Side-chain swaps in a nanobody directed at acetylglutamate kinase

The starting design is a 118-residue nanobody (VHH) modelled against a helical surface of acetylglutamate kinase from Eubacteriales, possibly a single domain of the enzyme. All structures and binding outcomes described here are computed, and none is measured.

Target sequence: MEVFELAEQEGSDRLTYGQMNLINTLRKLWMELAMWRRAFLVSYAANFGDIELVADRLYQAPTNLGNVLEVFFGFQIARKVENLIREQIITGIQILTAEGQGDREAVDAGIVRLYRNGDQIAAYLAEINPYWSEEEWKRLLYEYYETTIREMVMVLAGRYADDIALYENLQDQALNIADYMAKGMIEFFKG

Starting nanobody sequence: QVQLVESGGGLVQAGGSLRLSCVVSGSILIVLRTGWYRQAPGKQRELVAAIYLNGRIEYVDSVKGRFTISKDNAKKTVYLQMNSLKPEDTADYFCNLKLIFERFKEVWGQGTQVTVSS

Structure prediction before any mutation:
């Protein structure tokens, strides 16, 4: 750590250790959300025995993201974001269940709720940090939601090559969300 | 408010059968796990049978082939058919739902006693 103080370049585009740690942490956490959602999808579709344990883990995934946000924005903001993401998780499970049951009306209604949840997340994040644009959050979240819906359709249809390609895209989208979150937090605390 | 009321317990001789029912009242919710648990005096509550959201059914080894869990969504009722009962099946039997909503809330019934005499 001391060595980096001597190597610092004035006016540099260099990331501090703390900034690098934030980026890495947020990338891990958003990827974990995507990954546990995928695990739940597979356990649902394959009638796999771990579905309750996977669901429990998926539901808890926002906790560490909330812990990071709490350090920067306080308890009330962190809890609000956690709750909005848990609503996203619950809505995703509802859509998957409806799709598995062939209930077209429930699928359509669930998709409306999912995008509405995305609107709520985007609006709230833009409200608390001027370096977070509501329109950019919507773009990132809508892209992620569309890919999750297409992935679940391909899995349930047995279109496994297509489902894997969509999951690869989803991973990149999760990282883009994480990077945008980190960028706005870094800018906010630069001043 | 989701509430569970069990019935169908009682005294039965070894080798006999009982059918437990669990009536669910309140709003219909998406359920991650529907289960029957039992607790003998001085022992911890253990899972007997479960139906999961994906349709998978699990039984504890000691009841496999003898007990059958099922549900009737129209009647909002969960059943446990218990055949070839043994004295070691004697316990309080509890119905349980793990709801998707409200932080994966678990709801328990009050229980129904099953006593199997030798």
């Amino acid at each position: 750590m001391e060595v980096f103080e001597l190597a610092e370049q004035e006016g540099s585009d260099r990331l501090t250790y703390g900034q690098m740690n934030l980026i890495n942490t947020l990338r891990k956490l958003w990827m974990e959300l995507a990954m546990w959602r995928r695990a739940f999808l597979v356990s649902y579709a394959a009638n796999f025995g771990d579905i309750e344990l996977v669901a429990d883990r998926l539901y808890q995934a926002p906790t560490n993201l909330g812990n990071v946000l709490e350090v920067f924005f306080g308890f009330q903001i962190a809890r609000k974001v956690e709750n909005l993401i848990r609503e996203q998780i619950i809505t995703g499970i509802q859509i998957l269940t409806a799709e598995g049951q062939g209930d077209r009306e429930a699928v359509d209604a669930g998709i409306v709720r999912l995008y509405r949840n995305g609107d709520q997340i985007a609006a709230y994040l833009a409200e608390i940090n001027p370096y977070w644009s509501e329109e950019e959050w919507k773009r990132l979240l809508y892209e992620y939601y569309e890919t999750t819906i297409r992935e679940m359709v391909m899995v349930l249809a047995g279109r496994y090559a297509d489902d894997i390609a969509l999951y690869e895209n989803l991973q990149d989208q999760a990282l883009n969300i994480a990077d945008y979150m980190a960028k706005g937090m870094i800018e906010f605390f630069k001043g | 408010q989701v509430q569970l009321v069990e019935s169908g317990g009682g005294l039965v001789q070894a080798g006999g059968s009982l059918r437990l029912s669990c009536v669910v009242s309140g709003s219909i919710l998406i359920v991650l796990r529907t289960g029957w648990y039992r607790q003998a005096p001085g022992k911890q509550r253990e899972l007997v049978a479960a139906i999961y959201l994906n349709g998978r059914i699990e039984y504890v080894d000691s009841v496999k082939g003898r007990f059958t869990i099922s549900k009737d969504n129209a009647k909002k009722t969960v059943y446990l058919q218990m055949n070839s009962l043994k004295p070691e099946d004697t316990a309080d039997y509890f119905c349980n739902l793990k709801l998707i909503f409200e932080r994966f809330k678990e709801v328990w019934g009050q229980g129904t006693q099953v006593t199997v005499s030798s």

Residues are numbered sequentially along each chain, without an antibody scheme. In the binder's CDR1, I30 touches target Q94, L32 lies against target E52 and A55, and R33 forms a salt bridge to that glutamate. CDR2 meets target Y44, I51, E52 and the loop from N47 to G49. In CDR3, K98 pairs with target E52 and D56, while residues from I100 to F104 reach target A55, D56, Y59, I90 and Q94. Each candidate is made from, and compared with, the best design so far, called the reference.

1. The L32W and R33Y variant is set against the reference, and its predicted binding is far inferior. No reliable placement on the target emerges. These CDR1 swaps put a bulky indole where leucine meets target E52 and A55, and remove the positive charge paired with E52. Crowding or loss of the salt bridge could be responsible.

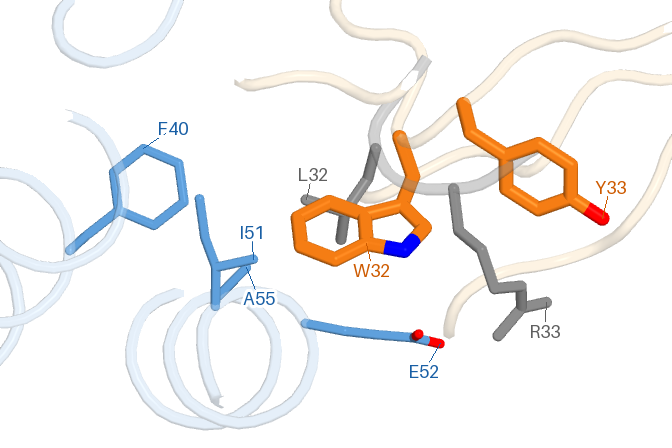
L32W and R33Y beside target F40, I51, E52 and A55, with old side chains gray, new ones orange and target residues blue. Each close-up shows one of several predicted models, with close polar atoms joined by dashes; a bond that most other predictions lack is treated as absent in the text.

2. The form carrying R56S and R103K is predicted to grip the target far less tightly. Its position is left uncertain. In CDR2, R56 hydrogen-bonds to the backbone of target N47 and touches G49, which serine is probably too short to do. In CDR3, R103 contacts target Y59, and lysine keeps its charge, but neither swap is isolated.

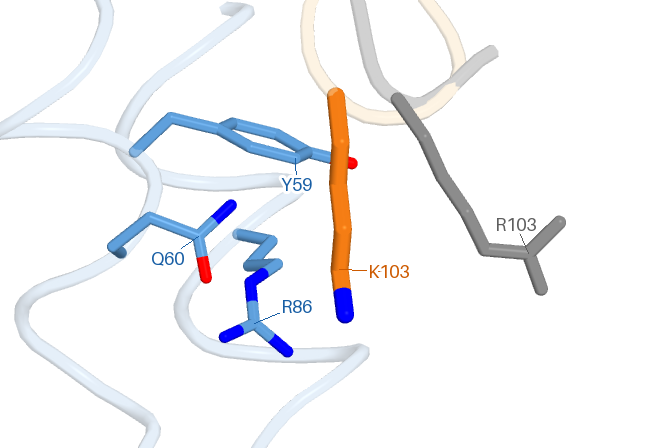
R103K near target Y59, Q60 and R86, with the variant laid onto the earlier design's pose.

3. Following L32Y and R56G, the target is expected to be bound far worse than by the reference. Again the complex cannot be modelled with confidence. An aromatic ring may fit poorly against the helix bearing target E52 and A55, and glycine leaves no side chain to reach the target's N47 backbone.

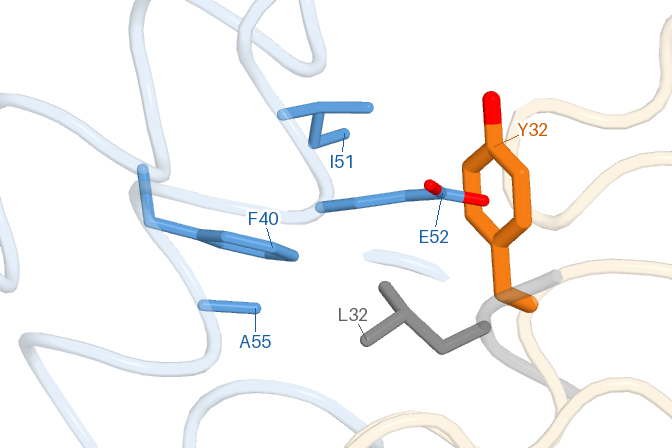
L32Y with target F40, I51, E52 and A55.

4. The I30Y and R33Y variant is computed to engage the target less strongly than the reference. In CDR1, Y30 keeps contact with target Q94 and adds T97. Y33 still touches target E52 but cannot form a salt bridge, and binder E106 now lies close to that like charge. Binder N54 and R56 also lose hydrogen bonds to target N47. These polar losses plausibly outweigh the added packing. Since R33Y permits a defined complex here, L32W probably contributes to the result for candidate 1.

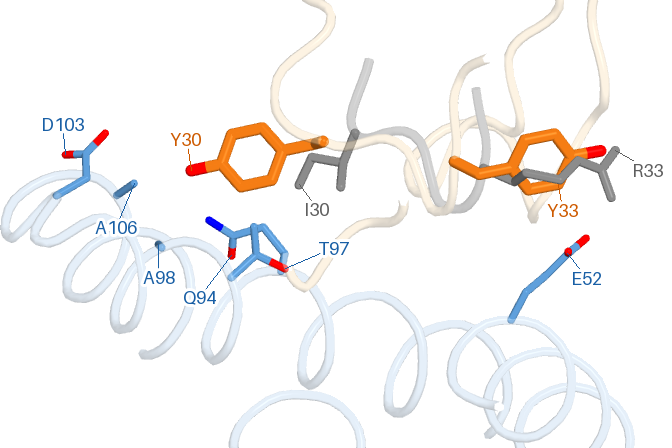
I30Y and R33Y among target E52, Q94, T97, A98, D103 and A106.

5. Against the reference, predicted binding of the N54G and I100L variant is far inferior. No dependable binding geometry is found. N54 in CDR2 hydrogen-bonds to the backbone of target S43 and F48 and nestles among Y44, N47 and I51, a role glycine cannot fill. That loss seems likelier to matter than the conservative CDR3 swap beside target I90, although the two are not separated.

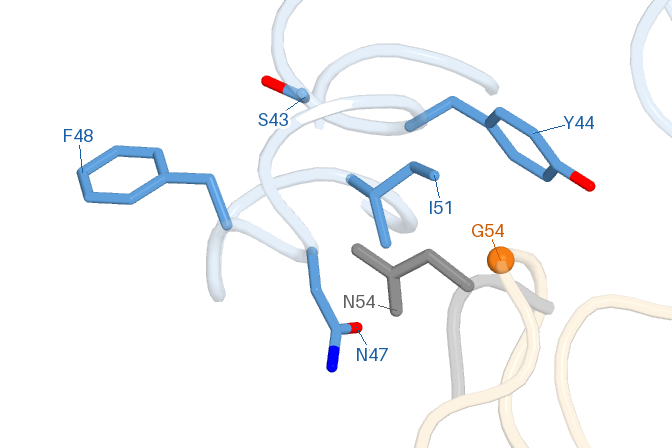
N54G with target S43, Y44, N47, F48 and I51.

6. The R33L and N54T form is predicted to hold the target far less tightly. It has no well-defined placement. Leucine cannot balance the charge of target E52, and threonine, though polar, is short and branched and may not reach the backbone groups that asparagine binds.

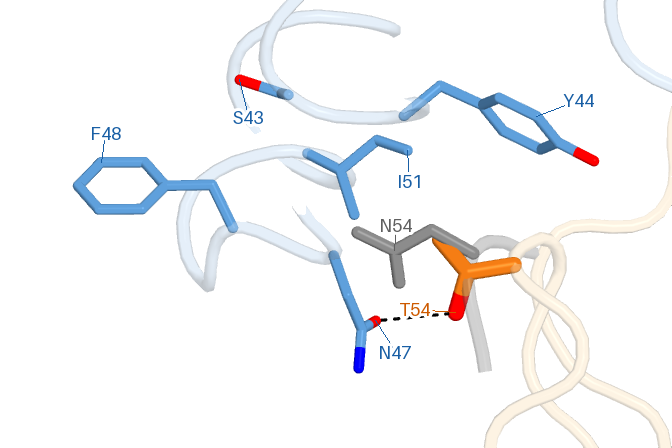
N54T with target S43, Y44, N47, F48 and I51.

7. With I30N and N54I, the target is expected to be bound far worse. The model gives no trustworthy arrangement. Position 30 loses its hydrophobic side chain beside target Q94, while position 54 gains one that offers no hydrogen bond to the backbone of target S43 or F48.

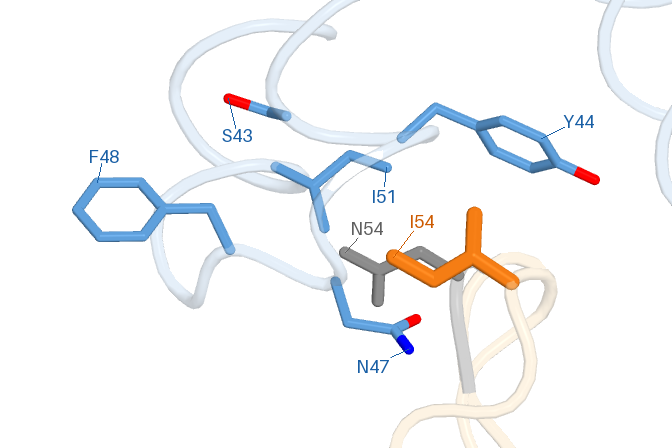
N54I with target S43, Y44, N47, F48 and I51.

8. The G55W and R56S variant is computed to engage the target far less strongly. Its orientation remains unresolved. Binder G55 only grazes target N47, but glycine often permits a tight turn, so tryptophan may distort CDR2. Serine also removes the long side chain that reaches target N47 and G49.

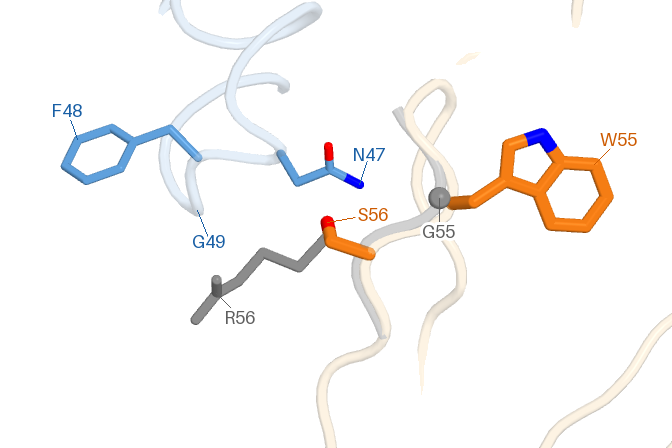
G55W and R56S near target N47, F48 and G49, with the variant laid onto the earlier design's pose.

9. The F104R variant is compared with the reference, and its predicted binding is about the same. In CDR3, the phenyl ring covers target A55, D56 and Y59, whereas arginine contacts only D56 and forms a salt bridge with it. Charge pairing may offset the lost packing, amid small shifts elsewhere. The starting design remains the reference.

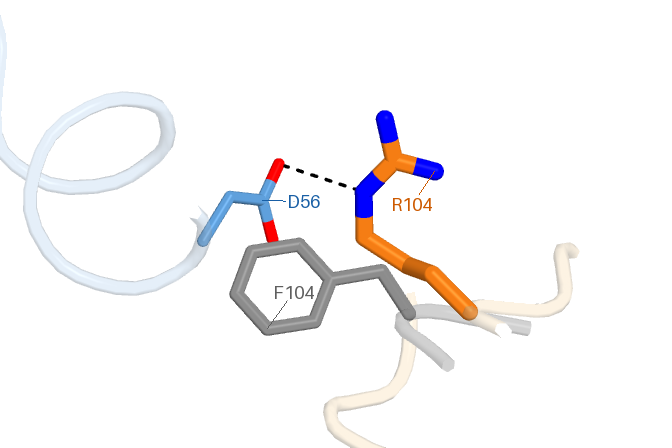
F104R beside target D56, with the old binder laid onto the new pose.

10. The L53I form is predicted to grip the target more tightly. In CDR2, leucine touches target Y44, whereas isoleucine meets F40, I51 and T97. Branching nearer the backbone appears to suit this largely hydrophobic recess. Binder I30 also gains target I90 and I93, while binder I100 moves from target I90 to Y59 and binder F101 loses I90. L53I is carried forward in the new reference.

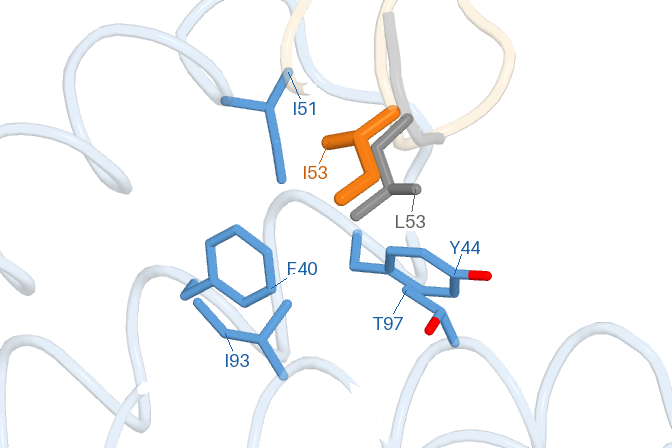
L53I among target F40, Y44, I51, I93 and T97.

11. Following I100F and F104Q, the target is expected to be bound better than by the reference. In CDR3, I100 touches only target Y59, while phenylalanine spans A55, Y59, I89, I90 and I93. Position 104 gives up target D56 and Q60, and its glutamine makes no persistent contact. The ring's fit in a hydrophobic patch is the likely explanation, though its effect is not isolated. Both swaps join the reference.

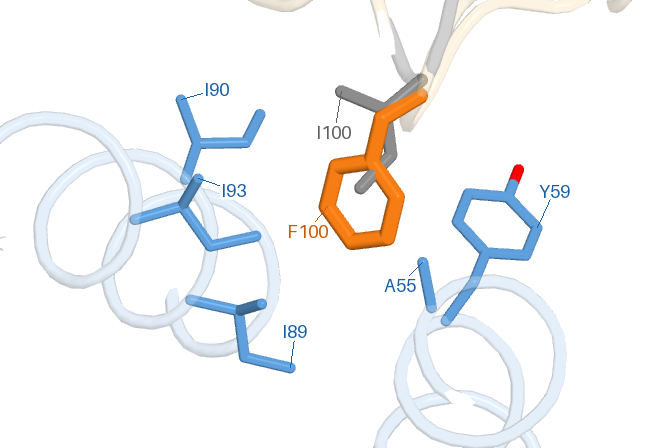
I100F among target A55, Y59, I89, I90 and I93.

12. The N54L and G55N variant is computed to engage the target far less strongly than this reference. No credible complex results. Leucine resembles asparagine in size but cannot hydrogen-bond to target S43 or F48. The neighbouring swap does not appear to compensate and may itself alter the CDR2 turn.

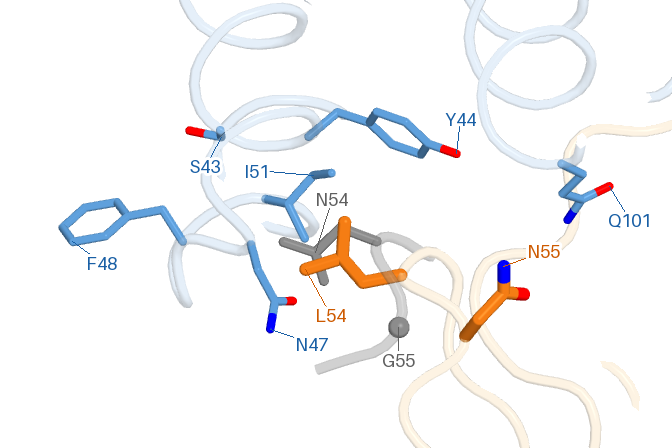
N54L and G55N with target S43, Y44, N47, F48, I51 and Q101.

13. Set against the reference, the L32N variant has far inferior predicted binding. Leucine rests on target A55, but asparagine finds no lasting partner. Binder N54 and R56 lose hydrogen bonds to target N47, although binder L29 gains one to target Q94. This single swap suggests that a nonpolar contact at position 32 helps seat the neighbouring loop as well.

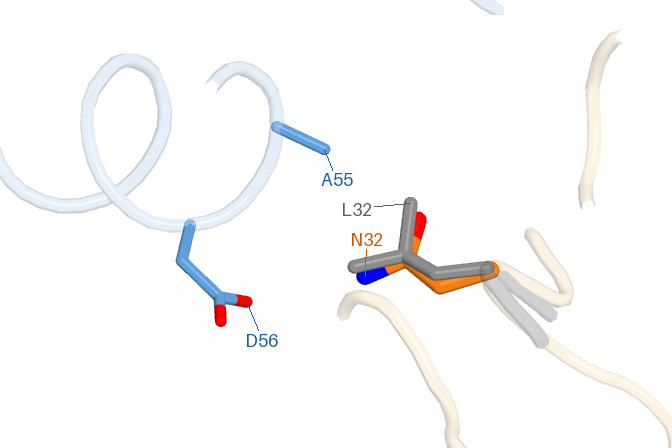
L32N near target A55 and D56.

14. The K98N form is predicted to grip the target about as tightly as the reference. Salt bridges to target E52 and D56 give way to a hydrogen bond with E52. Binder K105 now pairs with target D56, and binder Y52 touches target I51, which may make up the difference. The swap is not retained.

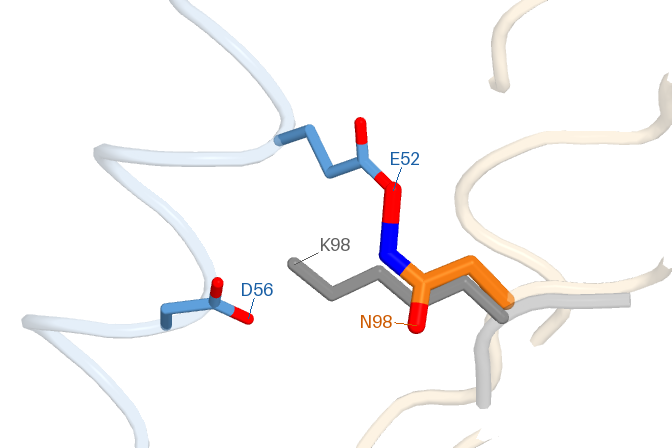
K98N with target E52 and D56.

15. After L29I and I30V, the target is expected to be bound about as well as by the reference. In CDR1, position 29 loses target I90, and the smaller valine keeps target I93 while losing I90 and Q94. These contacts seem to contribute little, and the reference is unchanged.

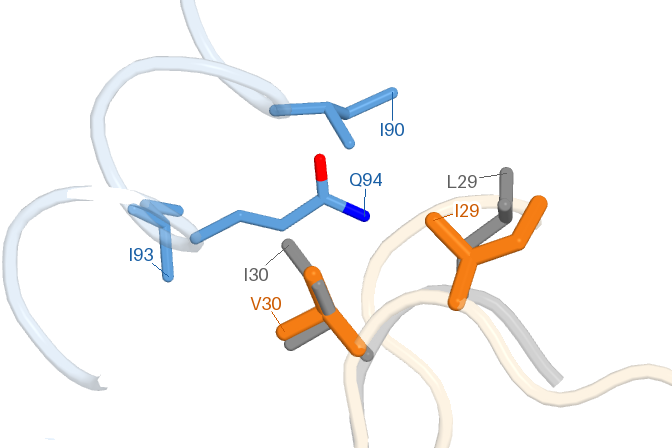
L29I and I30V near target I90, I93 and Q94.

16. The K98R and R103G variant is computed to engage the target more strongly than the reference. Arginine preserves the salt bridges to target E52 and D56. Position 103 has no stable target contact before or after, and binder R56 loses its hydrogen bond to target N47. The contacts do not explain the gain, which could reflect arginine's broader charged group or glycine's effect on CDR3 shape. Both swaps are carried forward.

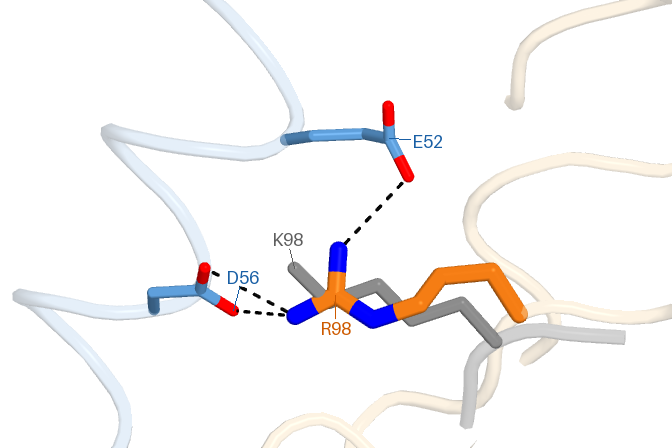
K98R with target E52 and D56.

17. When the L29I and I53F variant is set against the reference, its predicted binding is far inferior. I29 only brushes target I90 and Q94. F53 keeps target F40 and I51 and exchanges T97 for Y44 and I93, while binder Y52 loses target E52 and binder R56 regains its bond to N47. Because L29I is tolerated in candidate 15, suspicion falls on the ring, which may be too large for the recess despite its added contacts.

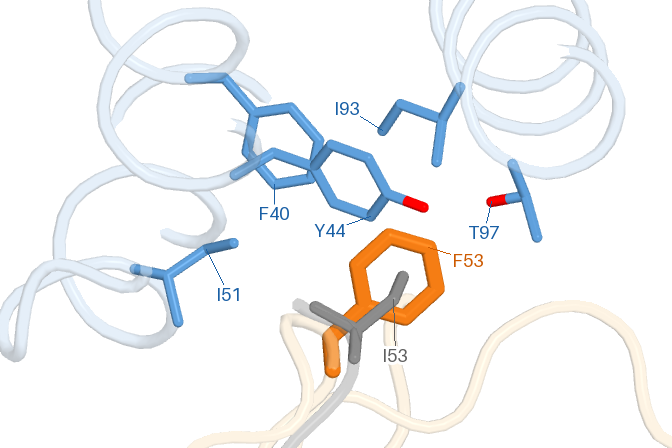
I53F among target F40, Y44, I51, I93 and T97.

18. The N54H form is predicted to hold the target about as tightly as the reference. Histidine keeps contact with target Y44, N47 and I51 and the hydrogen bond to the F48 backbone, but loses the bonds to S43 and N47. Binder R56 also leaves target G49. A planar hydrogen-bond donor thus seems able to replace asparagine. The swap is not retained.

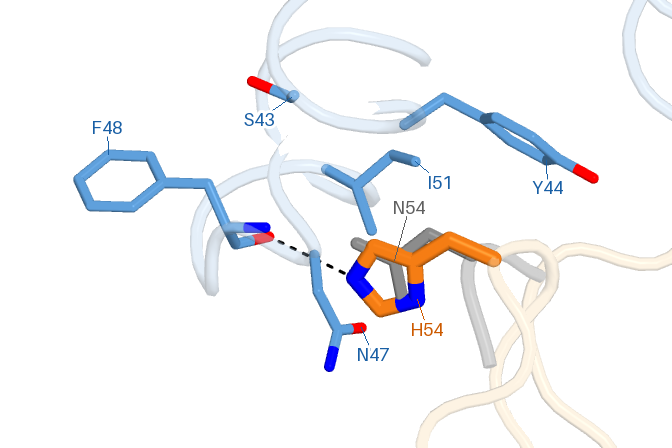
N54H with target S43, Y44, N47, F48 and I51.

The best design overall is candidate 16, which carries L53I, K98R, I100F, R103G and F104Q and is predicted to bind far better than the start. In its confidently modelled interface, binder E102 contacts target Y59 and binder Q104 hydrogen-bonds to target D56.

Final nanobody sequence: QVQLVESGGGLVQAGGSLRLSCVVSGSILIVLRTGWYRQAPGKQRELVAAIYINGRIEYVDSVKGRFTISKDNAKKTVYLQMNSLKPEDTADYFCNLRLFFEGQKEVWGQGTQVTVSS

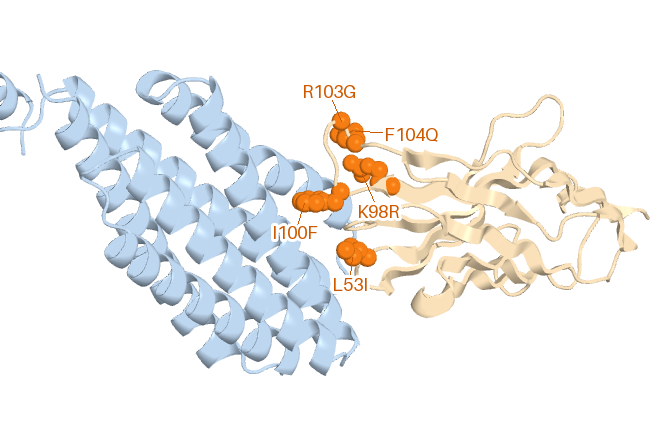
The whole final complex, with the target pale blue, the binder pale orange and side chains that differ from the start as orange spheres.

For this target, the predictions favor hydrophobic side chains fitted to each site: isoleucine at binder position 53 against target F40, I51 and T97, phenylalanine at 100 in the patch between target Y59 and I93, and leucine at 32 over target A55. They favor positive charge facing target E52 and D56, supplied by binder R33 and R98, although asparagine at 98 matches lysine when binder K105 pairs with D56. The target backbone around F48 appears to need a planar donor, asparagine or histidine, at binder position 54. Binder positions 29, 30 and 104 allow some variation.

The clearest swap to avoid is asparagine at binder position 32. On evidence from paired swaps only, the predictions also disfavor aromatic rings at 32 or 53, glycine, threonine or aliphatic residues at 54, loss of the charge at 33, and replacement of G55 or shortening of R56.